A phenylalanine, set along a helix among valine, methionine and isoleucine side chains, marked the middle of the binding site on the target, the lactose-specific EIIA component of a PTS system from the Terrabacteria group. All structures and binding outcomes here were predicted from modelled complexes, and none was measured.

Target sequence: MSDEEVTGMDYEDSESVMTSFQIIATAGDARSNAFQALKAAKQGDYQMADELMAKFNEGSVESHNQQTALLTKEAQGDHTPVDVLLVHAQNHLMTSMLAGELIQELIDLHKELDELKTQVSAQAAAQDQ

Starting minibinder, 90 residues: SSKEENRKLIDELVERFKEAAQAALEDVESDPDVSEEQVATARFLKEKGIKYVERILRNLENKTPEEIRAEFEKDLQLFKRIMRAVKNSQ

Predicted structure:
Amino acid sequence: MSDEEVTGMDYEDSESVMTSFQIIATAGDARSNAFQALKAAKQGDYQMADELMAKFNEGSVESHNQQTALLTKEAQGDHTPVDVLLVHAQNHLMTSMLAGELIQELIDLHKELDELKTQVSAQAAAQDQ
Amino acid sequence: SSKEENRKLIDELVERFKEAAQAALEDVESDPDVSEEQVATARFLKEKGIKYVERILRNLENKTPEEIRAEFEKDLQLFKRIMRAVKNSQ
């Protein structure tokens, strides 16, 4: 086994790889919950939409905690090597967070639209009487 | 011996992981909505995942077969979640 293959970088790569993998998976799950929440809201099921957005928020917190652990190590002088996998994990985290934030706004808009539709329907029913 | 049986089990599970990782990559590669960047990322993650799982399982030779299989299932499901995340990232 070469010195490169047995260096502490291989051991440290395993820890960094696991952290990056967990960020990717957790952020991806959170993103999926947010998109499912939007689908539920489009069907009028706002209870389900709120439940799925709660799962998005839980996943977002978990992903941020994993990233915060890296930043805490950095502040203590324990520098994490930056590689493509870590950059990709950060991209998944940030894009998933943005998607969920925008989806929450879209859900809120759907709720307001449905309230307006109810008001319009009530006005139309009153005119038919 | 139980140690030699564990080595054979680990060899089998590593090959099963490689096959599953290749299948996941082919699923990404076959999707018409997936970009070249997503495909390149999936290939990179396949290689990293295989190295990771092989290293982890090889360190478990002294565990029970049940513990070895449990680790394999955990890592396989994590990897599948990762590949799904990459496929859906656009």
């Amino acid at each position: 086994m070469s010195d490169e293959e047995v260096t502490g970088m291989d051991y440290e790569d395993s820890e960094s790889v696991m952290t990056s993998f967990q960020i990717i998976a957790t952020a991806g799950d959170a993103r999926s919950n947010a998109f499912q929440a939007l689908k539920a809201a489009k069907q009028g099921d706002y209870q389900m939409a709120d439940e799925l957005m709660a799962k998005f928020n839980e996943g977002s917190v978990e992903s941020h905690n994993q990233q915060t652990a890296l930043l805490t190590k950095e502040a203590q002088g324990d520098h994490t090597p930056v590689d493509v996998l870590l950059v990709h994990a950060q991209n998944h985290l940030m894009t998933s967070m943005l998607a969920g934030e925008l989806i929450q706004e879209l859900i809120d808009l759907h709720k307001e639209l449905d309230e307006l539709k109810t008001q319009v329907s009530a006005q139309a029913a009153a005119q038919d009487q | 011996s139980s140690k030699e049986e564990n080595r054979k089990l680990i060899d089998e599970l590593v090959e099963r992981f490689k096959e599953a990782a290749q299948a996941a990559l082919e699923d990404v590669e076959s999707d018409p909505d997936v970009s070249e960047e997503q495909v390149a990322t999936a290939r990179f993650l396949k290689e990293k995942g295989i190295k990771y799982v092989e290293r982890i399982l090889r360190n478990l030779e002294n565990k029970t077969p049940e513990e070895i299989r449990a680790e394999f299932e955990k890592d396989l499901q994590l990897f599948k979640r990762i590949m799904r995340a990459v496929k859906n990232s656009q």

The binder met the target with its second and third helices. Its Tyr52, Leu78 and Ile82 covered the hydrophobic patch formed by target Val17, Met18, Phe21 and Ile24, while its Thr41 and Phe44 reached target Val84, Leu85 and His88. Polar contacts flanked the patch: binder Arg55 hydrogen-bonded to target Ser14, binder Arg81 made a salt bridge with target Asp29, and binder Asn88 had a backbone hydrogen bond with target Arg31.

Round 1 changed the binder's third helix with Ile82Val, and predicted affinity rose sharply. Valine, a carbon smaller, kept the isoleucine's contacts with target Phe21 and Ile24. Around it, binder Leu78 shifted from target Met18 to Phe21, and binder Tyr52 exchanged target Phe21 for Ser14. The shorter side chain may have let the helices settle more comfortably around the aromatic ring. This variant became the working design.

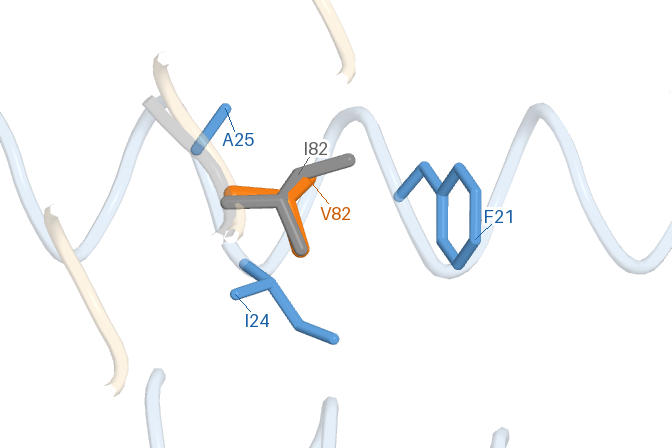
Ile82Val beside target Phe21, Ile24 and Ala25, with the old side chain in gray, the new one in orange and target residues in blue. In every panel, a dashed line is a polar contact in that particular model; the discussion ignores those that don't recur across predictions.

Round 2, Asn59His in the second helix, left predicted affinity about the same. The asparagine had only grazed target Val6, whereas histidine lay against target Tyr11. Binder Ile56 gained target Ser14 and Met18, and binder Tyr52 traded target Met18 for Asp13. These shifts brought no net benefit, and Asn59 stayed.

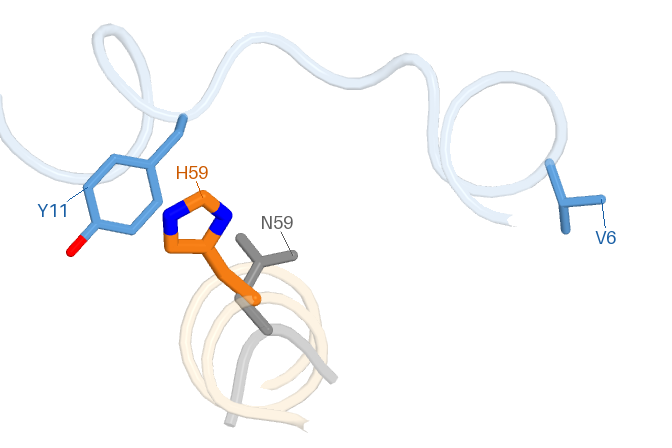
Asn59His with target Val6 and Tyr11.

With Val86Ala in round 3, the modelled interface was essentially as good as before. This third-helix valine made marginal contact with target His92, and alanine made no lasting contact, so there was apparently little to lose. The working design kept valine.

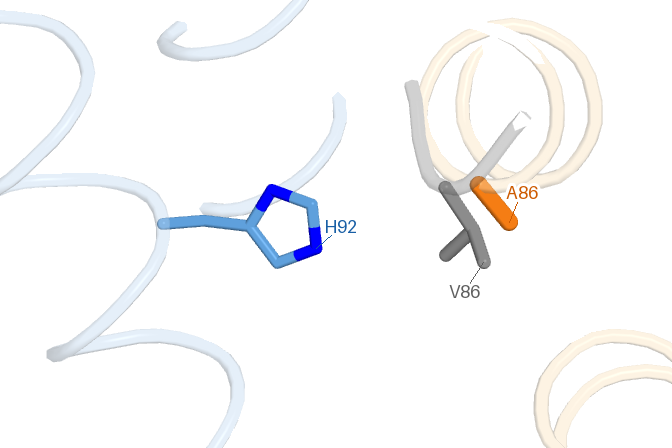
Val86Ala with target His92.

In round 4, Arg81Asn weakened the modelled interaction. From the third helix, arginine had rested on target Ala25 and paired with target Asp29. The short, neutral asparagine lost the salt bridge and most of the packing, and either loss could have contributed. Arginine was retained.

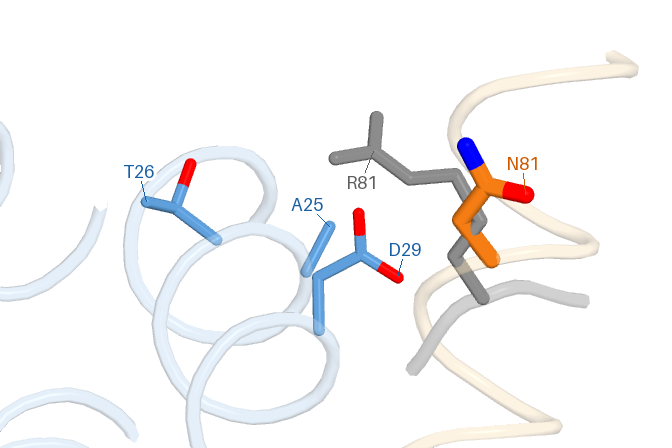
Arg81Asn near target Ala25, Thr26 and Asp29.

Round 5 tried Leu78Ala, and predicted affinity fell steeply. The third-helix leucine had been seated against target Phe21 and Gln22. With alanine, the binder could not be placed reliably, so its new contacts could not be read. Removing hydrophobic bulk from the center of the interface was a plausible cause, and the change was dropped.

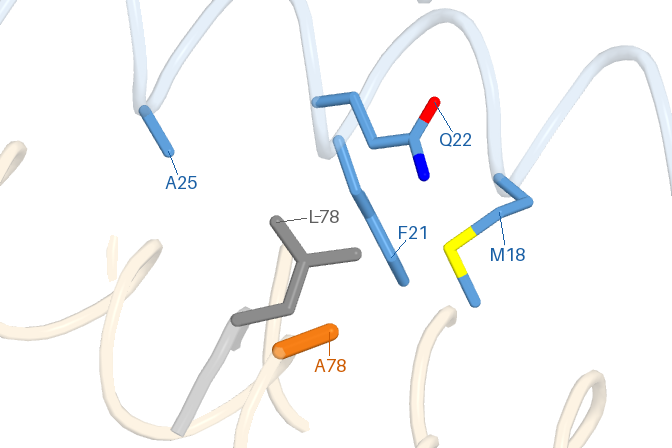
Leu78Ala with target Met18, Phe21, Gln22 and Ala25.

Val28Ile, in round 6, made no appreciable difference to predicted affinity. The position lay in the binder's first helix, where neither side chain consistently reached the target. The change was not carried forward.

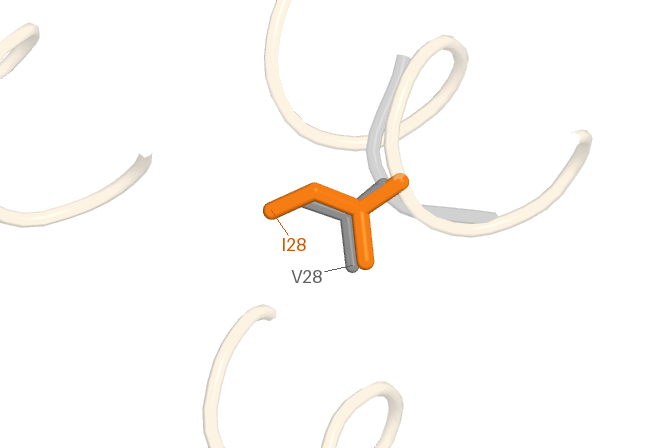
Val28Ile, with no target residue near enough to be drawn.

The round 7 variant, Gly49Val, was predicted to bind worse. Glycine in the second helix had scarcely met target Phe21, while valine pressed against it. Since the added contact did not help, the space left by glycine may have been needed for a close fit. Glycine remained.

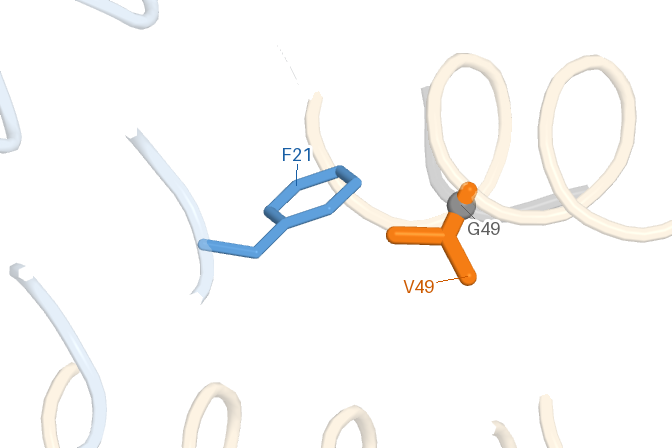
Gly49Val beside target Phe21.

Round 8 introduced Ala85Tyr, and the modelled interface deteriorated badly. The third-helix alanine had sat against target Ile24. Tyrosine kept that contact, reached target Gly28 and His92, and hydrogen-bonded to the histidine, but the backbone hydrogen bond between binder Asn88 and target Arg31 disappeared. The large ring probably wedged this end of the helix away from the target. Alanine was kept.

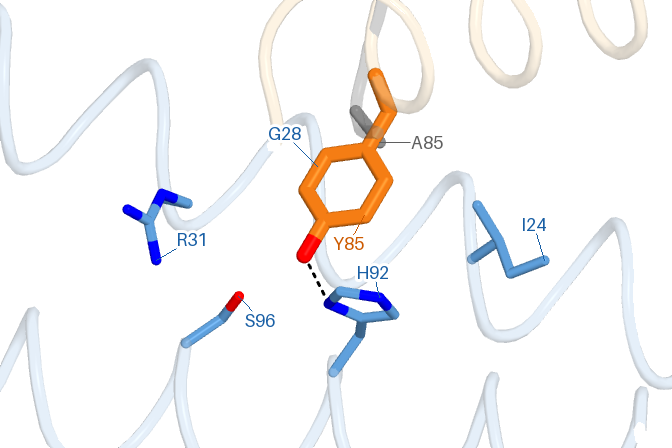
Ala85Tyr among target Ile24, Gly28, Arg31, His92 and Ser96.

In round 9, Lys48Leu increased predicted affinity. The second-helix lysine had only brushed target Phe21, whereas leucine nestled among target Val17, Phe21 and Leu85, nonpolar neighbors that likely suited it better than a charged residue. Binder Ile56 gained target Ser14 and Met18, and binder Asp75 also reached that methionine. Meanwhile, binder Phe44 lost target Leu85 and binder Tyr52 lost target Met18. The working design now carried Lys48Leu/Ile82Val.

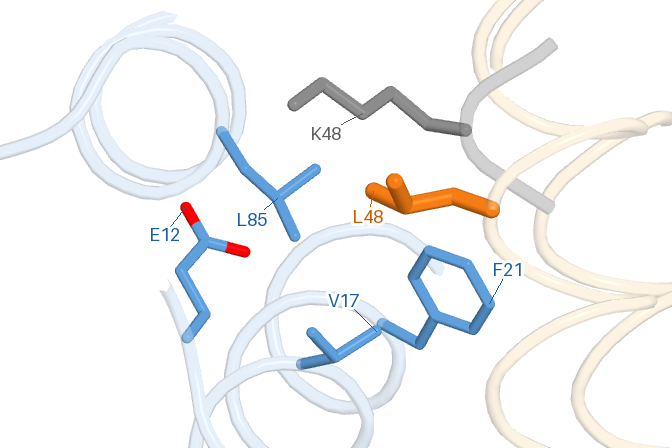
Lys48Leu with target Glu12, Val17, Phe21 and Leu85.

Val86Leu followed in round 10, and the modelled interaction got weaker. Valine had lightly touched target His88 and His92. Leucine skimmed only the latter, and binder Thr41 lost its contact with target His88. Given that alanine had been tolerated, extra bulk here may have disturbed the neighboring packing. The change was set aside.

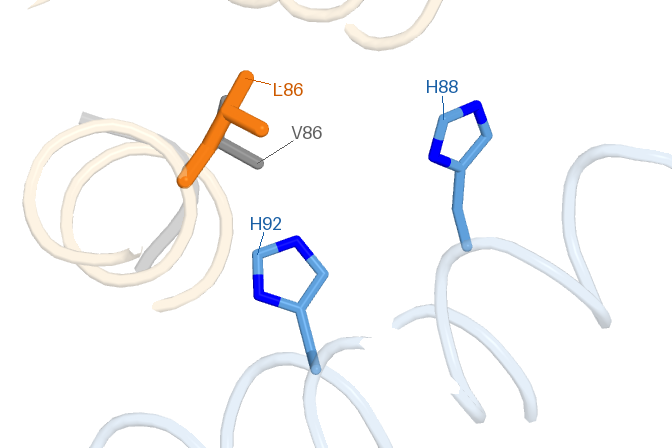
Val86Leu near target His88 and His92.

Round 11, Leu78Trp, gave a design predicted to bind far worse. In place of leucine's fit against target Phe21 and Gln22, there was no trustworthy arrangement of the complex. Together with the alanine result, this suggested a space sized for a medium hydrophobic side chain, with tryptophan too large for it. Leucine stayed.

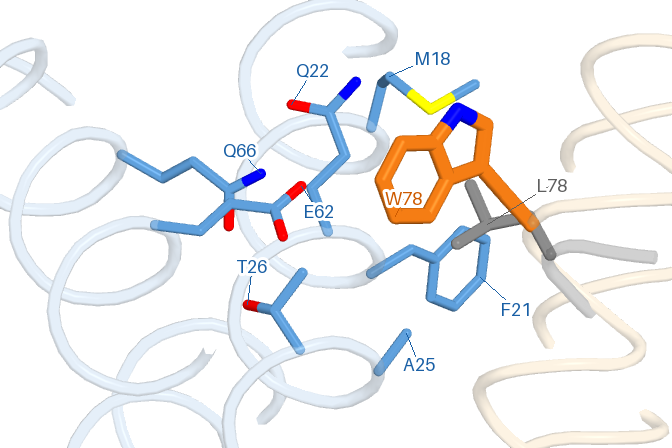
Leu78Trp with target Met18, Phe21, Gln22, Ala25, Thr26, Glu62 and Gln66.

After Gln90Tyr in round 12, predicted affinity held roughly steady. At the binder's last residue, outside the helix, glutamine and tyrosine alike made only glancing contact with target Arg31. The ring seemed to find little to rest on, and the change was not adopted.

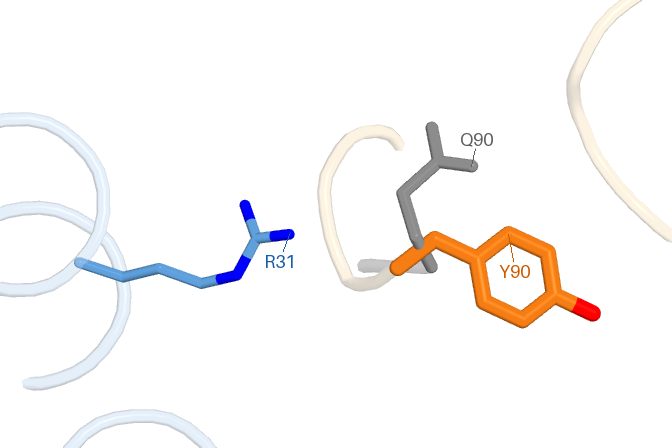
Gln90Tyr near target Arg31.

Round 13 tested Gly49Tyr, and predicted affinity decreased. Where glycine had hardly reached target Phe21, tyrosine lay against both that ring and target Met18. However, binder Leu48 lost target Val17 and binder Asp75 lost target Met18. As with valine, a bulky side chain here appeared to crowd the interface, so glycine was again retained.

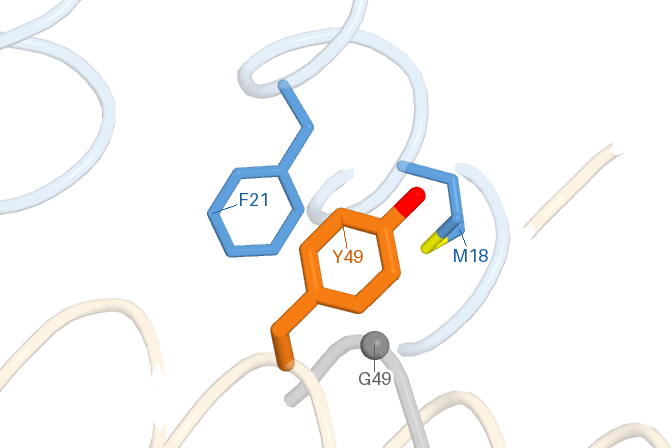
Gly49Tyr beside target Met18 and Phe21.

Phe79Glu, in round 14, made the modelled interaction much weaker. Both side chains at this third-helix position only fringed target Phe21, and binder Asp75 lost target Met18. These contacts did not explain so large an effect. Possibly the phenylalanine supported the binder's own hydrophobic packing, where burying a charge would be costly. The change was discarded.

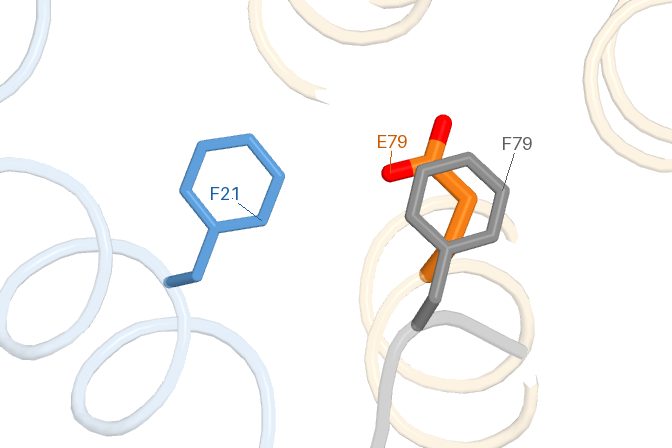
Phe79Glu with target Phe21.

With Lys51Leu in round 15, predicted affinity fell. The second-helix lysine had donated a hydrogen bond to the backbone of Met9, in a target loop. Leucine's side chain had no donor to offer and found no lasting target contact, which probably accounted for the decline. The working design kept lysine.

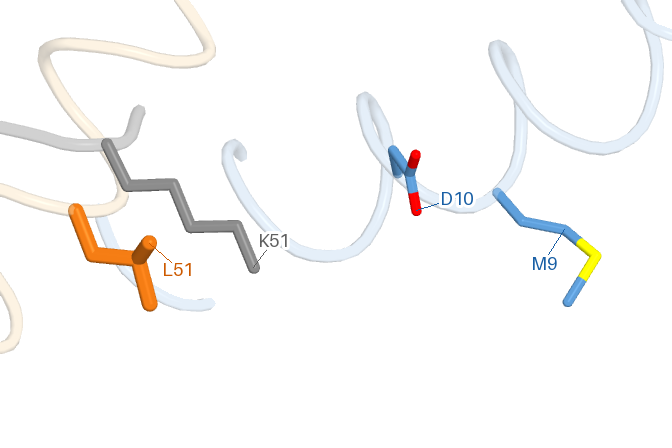
Lys51Leu near target Met9 and Asp10.

Round 16 introduced Tyr52Ala, and the modelled interface improved. The second-helix tyrosine had contacted target Asp13, Ser14 and Val17, and alanine held on to the serine and valine. Binder Val53, Glu54 and Arg55 gained target Met18, Thr7 and Asp3, respectively, although binder Leu48 lost target Phe21. Removing the ring may have let this stretch of helix lie closer to the target. The working design became Lys48Leu/Tyr52Ala/Ile82Val.

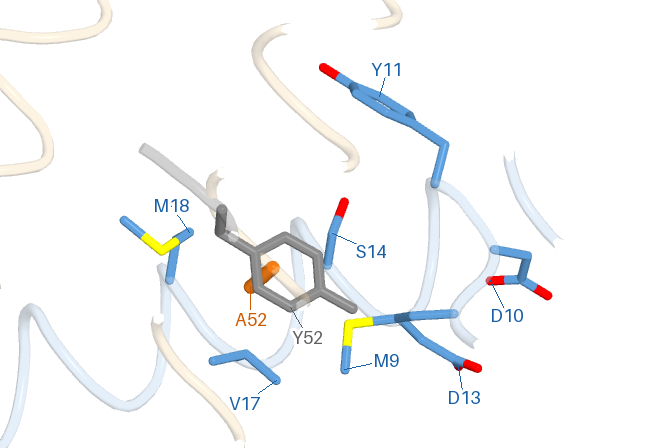
Tyr52Ala with target Met9, Asp10, Tyr11, Asp13, Ser14, Val17 and Met18.

The round 17 variant, Phe79Tyr, was predicted to bind about equally well. The binder's phenylalanine by now rested against target Phe21, and tyrosine touched it more faintly. Unlike glutamate, tyrosine preserved an uncharged aromatic ring, perhaps the feature that mattered here. Phenylalanine remained.

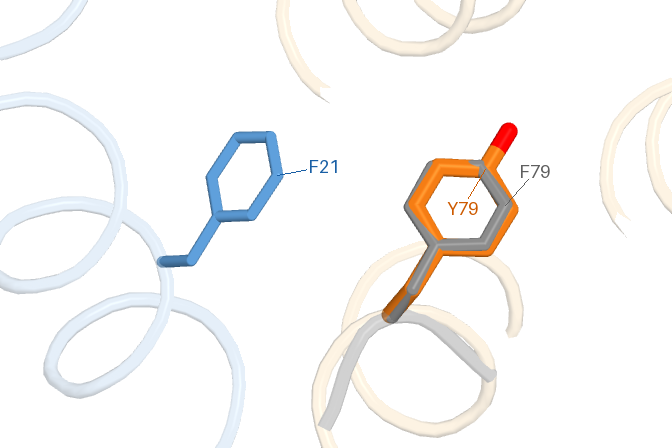
Phe79Tyr beside target Phe21.

In round 18, Arg55Pro left the strength of the modelled interaction about unchanged. Arginine had stretched across target Asp3, Thr7, Asp10, Tyr11 and Ser14, while proline met target Met9, Asp10 and Ser14. Binder Ala52 gained a backbone hydrogen bond with target Ser14 and binder Ile56 reached target Tyr11, but binder Glu54 lost target Thr7. The gains may have offset the losses, despite proline's tendency to distort helices. Arginine stayed.

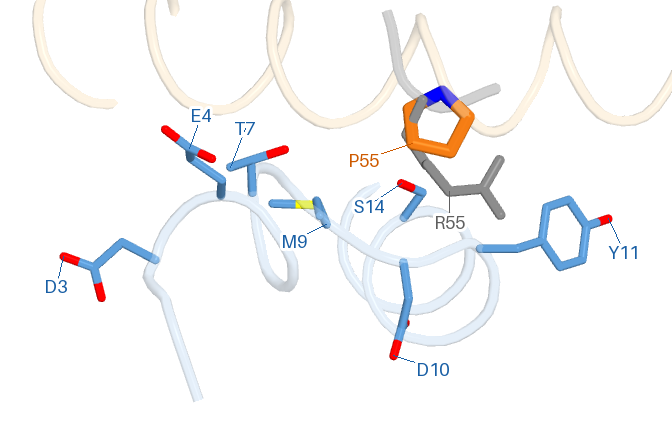
Arg55Pro with target Asp3, Glu4, Thr7, Met9, Asp10, Tyr11 and Ser14.

The best design of the series was Lys48Leu/Tyr52Ala/Ile82Val, from round 16. Its interface was modelled with confidence, and it was predicted to bind far better than the start.

Final sequence: SSKEENRKLIDELVERFKEAAQAALEDVESDPDVSEEQVATARFLKELGIKAVERILRNLENKTPEEIRAEFEKDLQLFKRVMRAVKNSQ

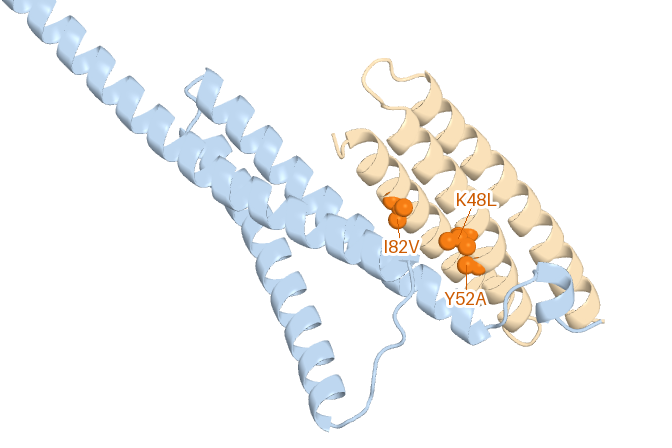
The whole final complex, with the target in pale blue, the binder in pale orange and the Lys48Leu/Tyr52Ala/Ile82Val side chains as orange spheres.

The predictions favored a binder that covered the target's hydrophobic patch with moderately sized side chains. On the binder, that meant leucine at 78 against target Phe21 and Gln22, valine at 82 against target Phe21 and Ile24, leucine at 48 toward target Leu85, and an aromatic ring at 79. Small residues were preferred where the helices seemed to approach closely: glycine at binder position 49 and alanine at 52 and 85. At the edges, the models favored long, positively charged side chains, with binder Arg81 paired to target Asp29 and binder Lys51 reaching the loop at target Met9.

Binder positions 28, 55, 59 and 90 tolerated the single replacement tried at each, as position 86 tolerated alanine. The changes to avoid, by these predictions, were added bulk at binder positions 49, 85 and 86, a much smaller or larger residue at 78, a negative charge at 79, and loss of the basic side chains at 51 and 81.